# A minibinder for a MazG nucleotide pyrophosphohydrolase domain

The starting design was a 78-residue minibinder that set two strands, a loop and a helix against a MazG nucleotide pyrophosphohydrolase domain-containing protein from Eubacteriales.

Target sequence: MEIRELVQKAHTNAREKGFWQDYDRALDLQNENNAIATRLMLIVSELSEALEALRKDDLDNFQEELADTAIRLADLSGGLGIDLEIEIIKKMEKNQNRPYKHGKQF

Starting design: GLEAKLEALRQEIQALADEAAEETGATETQPNAFMVGNHRVRVEVLKIDKNTSEEVKQKNIEFDDAAQEKVREFKAAQ

Modelled complex:
């Protein structure tokens, strides 16, 4: 599955389930940033659940939480009209062209 | 200037959304936006909810593909 397809499917499902109504109301009022921030924190919540899974040695749930994180990120990208696949490609090219350590420790 | 070019892009994307609505016979819309650099290009698109048919969902995906292509072309021309 291509990342573009994941983005489209994740977002279509989220809309079908009614998860973007708060954003749509906020967008009409030109005050959508709070709804975006909420979705960023929900992504952080999935990562926190992944950490908890590691603490419990629950590797099945850890893998599931990583998938949940990816789906939420894809959904958010679709909802904001971001071409996530292209952004990833551009960043990967930039990272490959970085000089070795570029004269710095990090 | 840039504002006029962004409005032209918005109109192109809106035309694609209107075409998708016409092809499916759908009359309900919802707000949407596309991020283009530091700008948000706001449009009205097909409503997707619990009652939306598979045909309408697929047409919306085709619209999204076409809209993203317009955004890519716009960014490449800047």
């Amino acid at each position: 599955m291509e990342i573009r397809e994941l983005v489209q499917k994740a977002h279509t499902n989220a809309r079908e389930k009614g998860f973007w109504q708060d954003y749509d109301r906020a967008l009409d009022l030109q005050n959508e940033n709070n709804a975006i921030a909420t979705r960023l924190m929900l992504i952080v919540s999935e990562l926190s659940e992944a950490l908890e899974a590691l603490r419990k040695d629950d590797l099945d749930n850890f893998q599931e939480e990583l998938a949940d994180t990816a789906i939420r990120l894809a959904d958010l990208s679709g909802g904001l009209g971001i071409d996530l696949e292209i952004e990833i490609i551009k960043k990967m090219e930039k990272n490959q062209n970085r000089p070795y350590k570029h004269g710095k420790q990090f | 200037g840039l504002e006029a070019k962004l409005e032209a892009l918005r109109q192109e994307i809106q035309a694609l959304a209107d075409e998708a609505a016409e092809e499916t016979g759908a009359t309900e819309t919802q707000p949407n936006a596309f991020m283009v650099g530091n700008h948000r290009v706001r449009v009205e698109v097909l409503k997707i909810d619990k009652n939306t048919s598979e045909e309408v969902k697929q047409k919306n995906i085709e619209f999204d593909d076409a809209a993203q292509e317009k955004v890519r072309e716009f960014k490449a021309a800047q």

The binder's first strand paired through its backbone with target Leu80 and Gly81, and its second faced target Asp28, Glu32 and Asn33. The loop lay against target Arg15 and Glu16, while the second helix ran past target Gln8 and Thr12 toward Asp83 and Glu87.

All structures and binding effects described here were computed, and none was measured. Each round tested a substitution in the binder against the reference, the best design up to that point.

Round 1. N32Y replaced a first-strand asparagine that only grazed target Leu27 and Gly79. Computed binding went up sharply, and the variant became the reference. Tyr32 packed on target Gly79 and Gly81 and hydrogen-bonded to the backbone of Gly78 and Gly81. Glycines leave the backbone exposed, which probably offered a good surface for a flat ring.

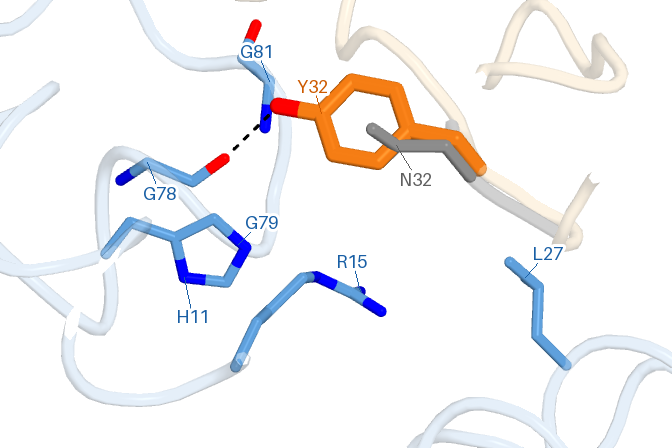
N32Y near target Gly78, Gly79 and Gly81, with the old side chain in gray, the new one in orange and target residues in blue. Each close-up shows one of several predicted models, with close polar atoms joined by dashes; some don't hold up in repeat predictions, and the text doesn't count them.

Round 2. D49N removed the charge from a loop aspartate in marginal contact with target Arg15 and Glu16. The predicted effect was negative, so Asp49 stayed. The asparagine was just as peripheral, and the contacts did not explain the loss.

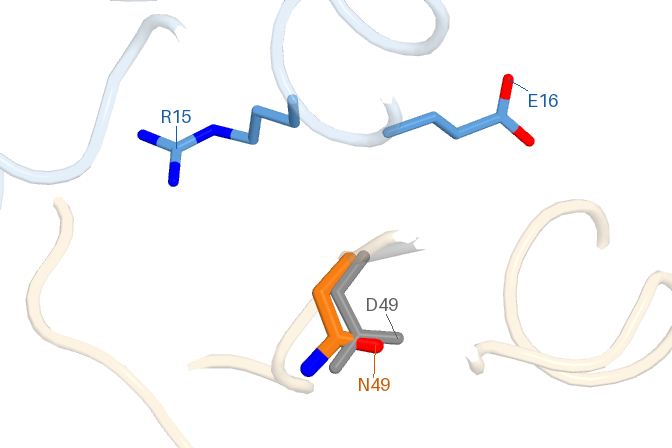
D49N beside target Arg15 and Glu16.

Round 3. R72E reversed the charge of a helix arginine that formed a salt bridge with target Asp83, packed on Ile86 and sat near the like-charged Arg4. Computed binding held about level, and Arg72 was retained. Glu72 only brushed target Ile86, and binder Met35 lost a backbone hydrogen bond to target Gly81. Relief from repulsion by Arg4 may have offset the missing salt bridge.

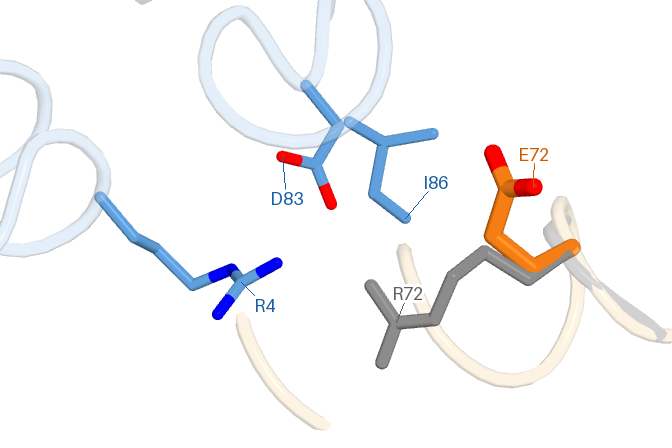
R72E with target Arg4, Asp83 and Ile86.

Round 4. D65L put leucine in place of a helix aspartate hydrogen-bonded to target Gln8. The variant was inferior by the score and was dropped. Leu65 hardly reached target Arg4 or Gln8, and binder Asp64 also lost its bond to Gln8. Among smaller shifts elsewhere, the likely cost was leaving that amide without its polar partners.

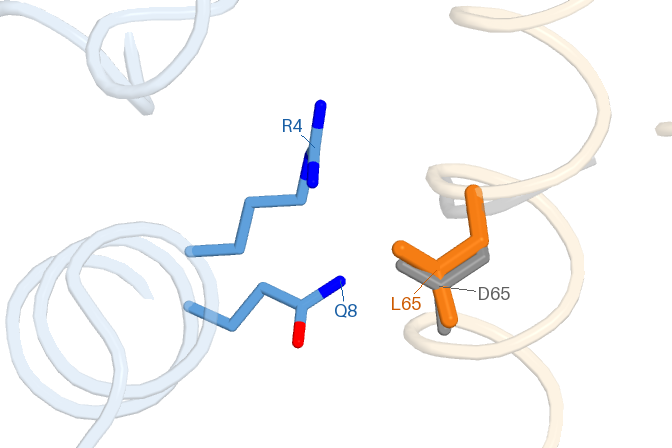
D65L near target Arg4 and Gln8.

Round 5. I61T shortened a helix isoleucine that packed on target Gln8. The predicted effect was neutral, leaving the reference unchanged. Thr61 made little contact with Gln8, which suggested that this packing contributed little.

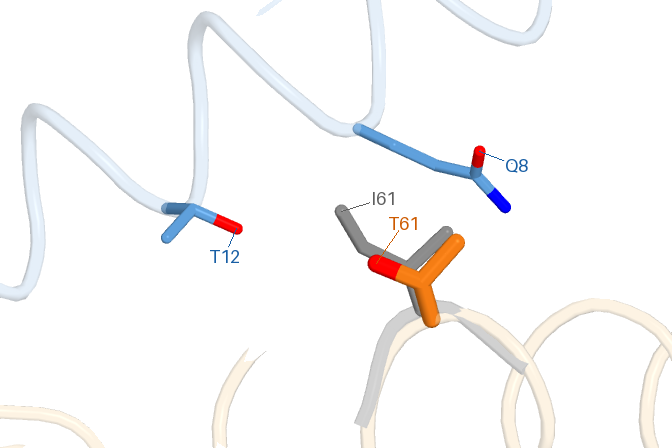
I61T with target Gln8 and Thr12.

Round 6. Y32R exchanged the ring lying on target Gly79 and Gly81 for a flexible, charged chain. Computed binding went down, and Tyr32 stayed. Arg32 still hydrogen-bonded to the backbone of target Gly78 but gave up the glycine packing and the bond to Gly81, while binder Asp64 lost its bond to target Gln8. A polar contact alone apparently could not replace the ring.

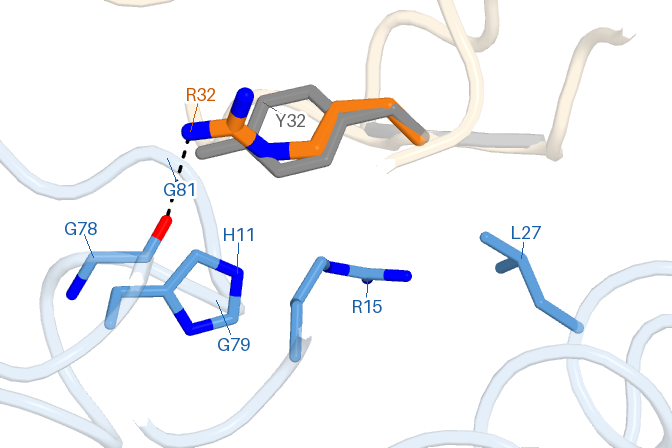
Y32R beside target Gly78, Gly79 and Gly81.

Round 7. Q30M altered a first-strand glutamine that both packed on and hydrogen-bonded to target Arg15. By the score it was inferior, and it was not kept. Met30 preserved only the packing, so the amide's hydrogen bond probably mattered. A new bond from binder Arg42 to the backbone of target Leu27 did not compensate.

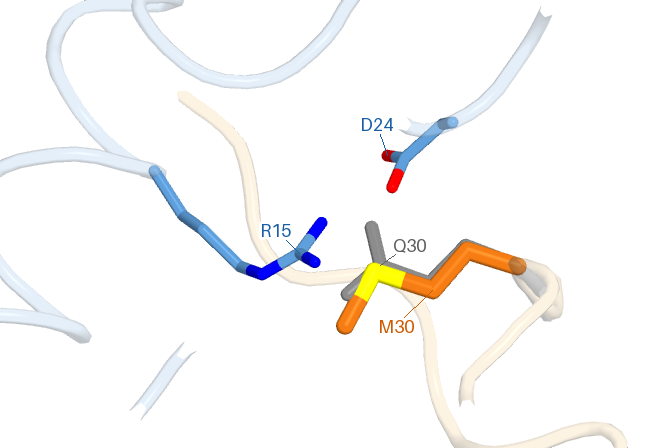
Q30M with target Arg15 and Asp24.

Round 8. I48Y enlarged a loop isoleucine resting on target Arg15. The predicted effect was strongly negative, and Ile48 remained. Tyr48 packed on target Thr12 and Arg15, but binder Gln30 lost its hold on Arg15 and binder Lys50 lost its backbone bond to target Glu16. The ring seemed to gain contact by displacing its neighbors.

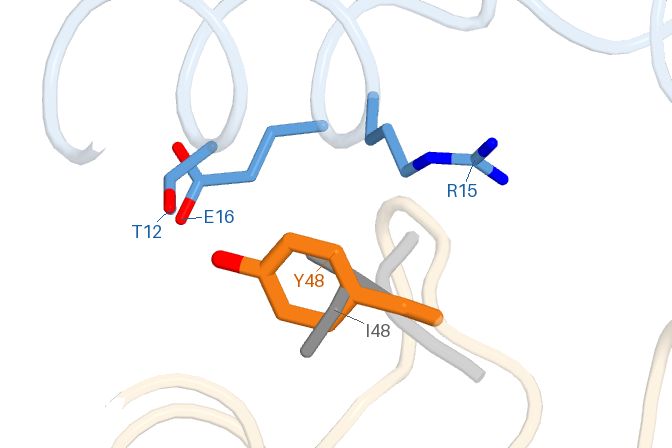
I48Y near target Thr12, Arg15 and Glu16.

Round 9. K57Y replaced a helix lysine that packed on target Thr12 and Glu16 and formed a salt bridge with the latter. Computed binding fell steeply, and the substitution was discarded. The variant could not be placed on the target with confidence, so its contacts were unknown. Loss of the charge pair, the bulk of the ring or both may have been responsible.

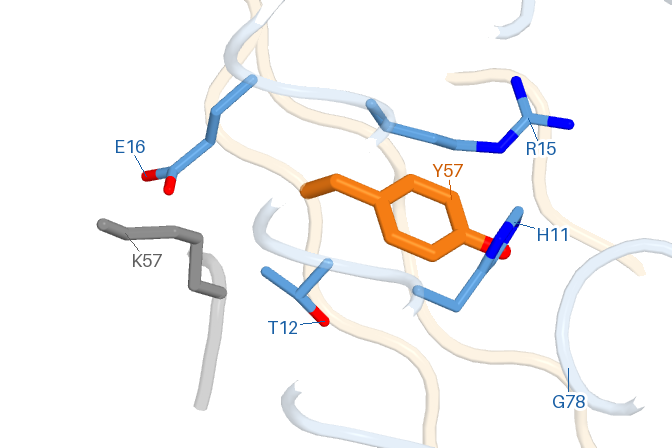
K57Y laid onto the reference's pose, with target Thr12, Arg15 and Glu16.

Round 10. I61L moved the branch point of the side chain packed against target Gln8. The variant was comparable by the score, and Ile61 stayed. Leu61 kept that packing, although binder Met35 and Lys50 lost backbone bonds to target Gly81 and Glu16, respectively. Taken with the threonine result, this suggested a tolerant position.

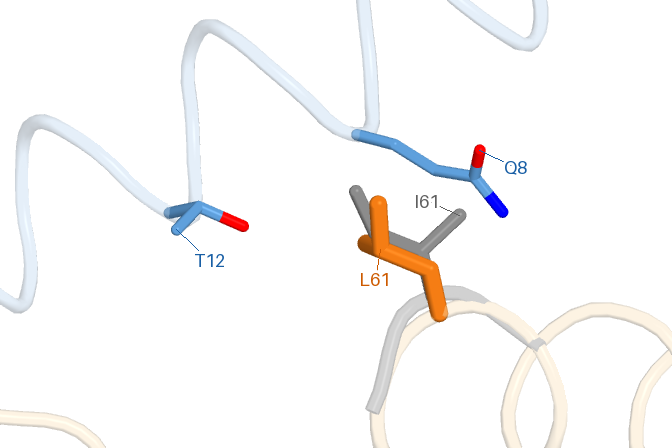
I61L with target Gln8 and Thr12.

Round 11. E44R reversed a second-strand glutamate that sat close to the like-charged target Asp28. The predicted effect was positive, and the reference now carried N32Y+E44R. Arg44 formed a salt bridge with Asp28, so turning repulsion into attraction was the likely benefit. Binder Arg42 also gained contacts with target Leu27 and Gln30, though each had appeared earlier without an improvement.

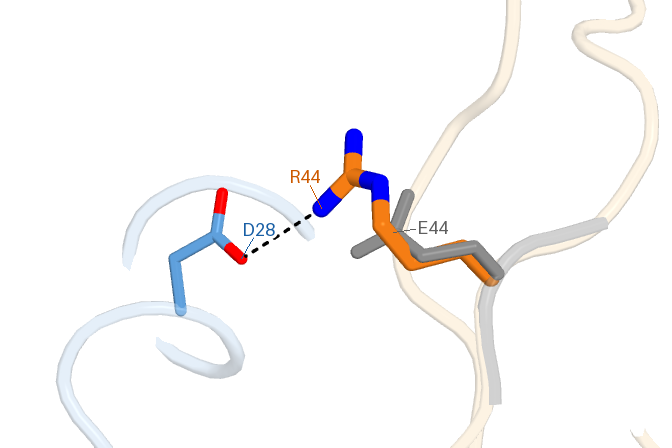
E44R opposite target Asp28.

Round 12. Q30W brought a large ring to the site where glutamine hydrogen-bonded to and packed on target Arg15. It was far inferior by the score, so Gln30 stayed in the binder. Trp30 packed on target Asp24 instead, and binder Arg42 lost its bond to target Leu27. Giving up both kinds of contact with Arg15 may explain why tryptophan fared worse than methionine.

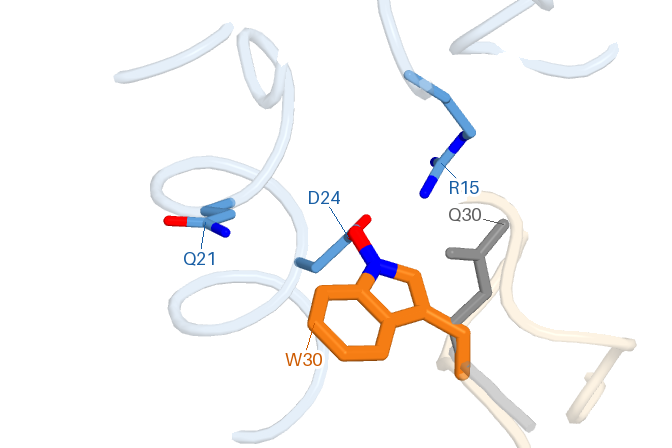
Q30W with target Arg15, Gln21 and Asp24.

Round 13. A33S added a hydroxyl to a first-strand alanine packed on target Leu27. Computed binding barely moved, and the reference stood. Ser33 kept the same packing and found no hydrogen-bond partner on the target, so the hydroxyl seemed to add nothing.

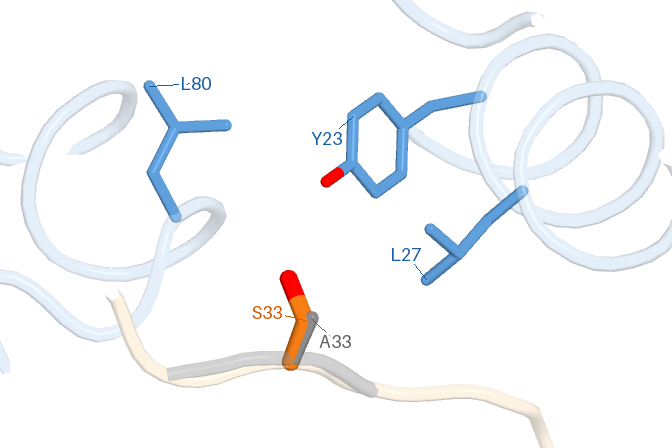
A33S near target Tyr23, Leu27 and Leu80.

Round 14. Y32F removed the hydroxyl from the tyrosine that covered target Gly79 and Gly81 and bonded to the backbone of Gly78 and Gly81. The predicted effect was negligible, and Tyr32 was kept. Phe32 retained the packing without either hydrogen bond. Alongside the arginine result, this pointed to the ring as the main source of the gain in round 1.

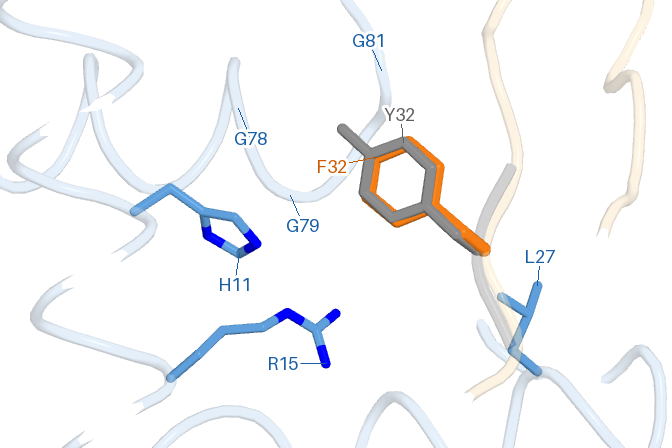
Y32F beside target Gly78, Gly79 and Gly81.

Round 15. A33I placed a larger, branched side chain where alanine touched target Leu27. The variant was superior by the score and became the reference. Ile33 packed on both target Leu27 and Leu80 and made a backbone hydrogen bond to Gly81, while binder Met35 lost its own bond to Gly81 and binder Arg40 and Arg42 each shed a contact. Isoleucine suits a strand, and it probably filled hydrophobic space that alanine and serine had left open.

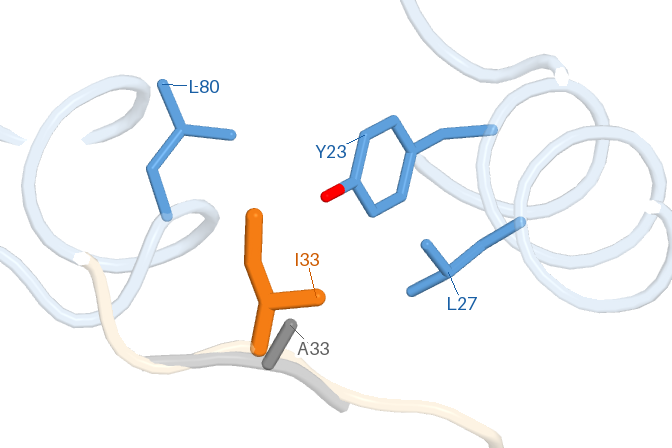
A33I with target Tyr23, Leu27 and Leu80.

Round 16. I33Y further enlarged the residue that packed on target Leu27 and Leu80 and paired with Gly81. Computed binding went down heavily, so Ile33 stayed. Tyr33 kept the leucine contacts, reached target Glu32 and hydrogen-bonded to target Tyr23, but lost the backbone bond to Gly81. Binder Met35 switched its backbone pairing from target Leu80 to Gly81, suggesting that an oversized ring had shifted the strand.

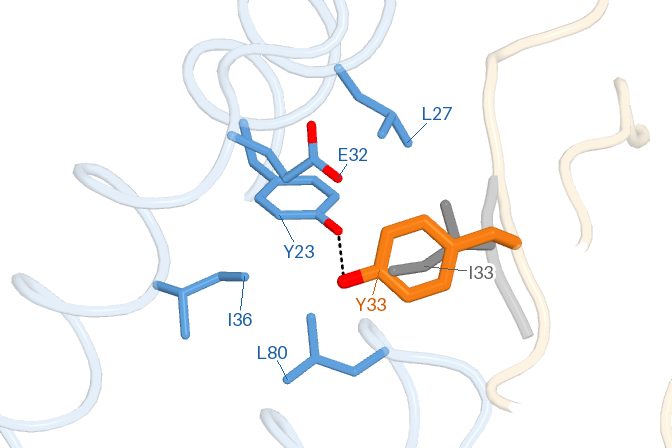
I33Y among target Tyr23, Leu27, Glu32 and Leu80.

Round 17. R72Q neutralized the arginine that paired with target Asp83, packed on Ile86 and lay near Arg4. The variant was roughly equal by the score and was not adopted. Gln72 kept only the packing. Since positive, negative and neutral residues all performed alike, the salt bridge appeared to bring little net benefit.

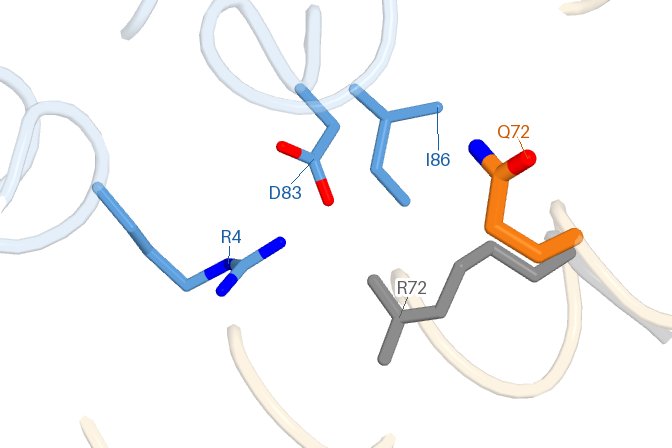
R72Q with target Arg4, Asp83 and Ile86.

The best design carried N32Y+A33I+E44R. Its computed binding was far above that of the start, and its interface was predicted with confidence.

Final design: GLEAKLEALRQEIQALADEAAEETGATETQPYIFMVGNHRVRVRVLKIDKNTSEEVKQKNIEFDDAAQEKVREFKAAQ

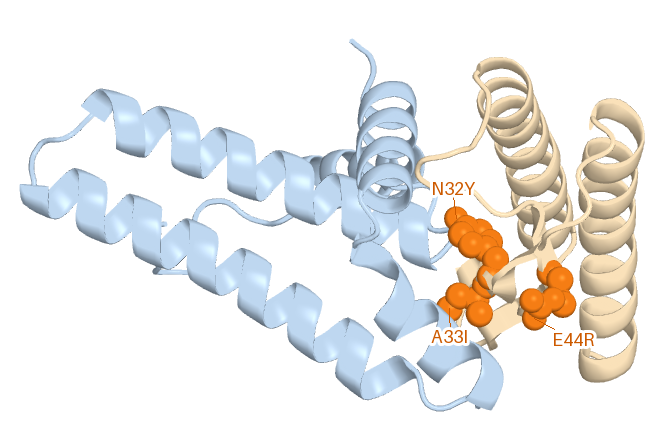
The whole final complex, with the target in pale blue, the binder in pale orange and the side chains changed by N32Y+A33I+E44R as orange spheres.

The predictions favored a binder whose first strand paired with target Leu80 and Gly81, with an aromatic ring at binder position 32 over the target's glycines and a medium-sized hydrophobic side chain at 33 between target Leu27 and Leu80. Around that core they favored matched polar partners: binder Arg44 for target Asp28, Gln30 for Arg15, Lys57 for Glu16 and Asp65 for Gln8. Binder Ile48 and Asp49 were best left in place, while positions 61 and 72 tolerated the replacements tried. The changes to avoid, by these predictions, were large aromatics at binder positions 30, 33, 48 and 57, arginine in place of the ring at 32, an acid facing target Asp28, and nonpolar replacements for the side chains hydrogen-bonded to target Arg15 and Gln8.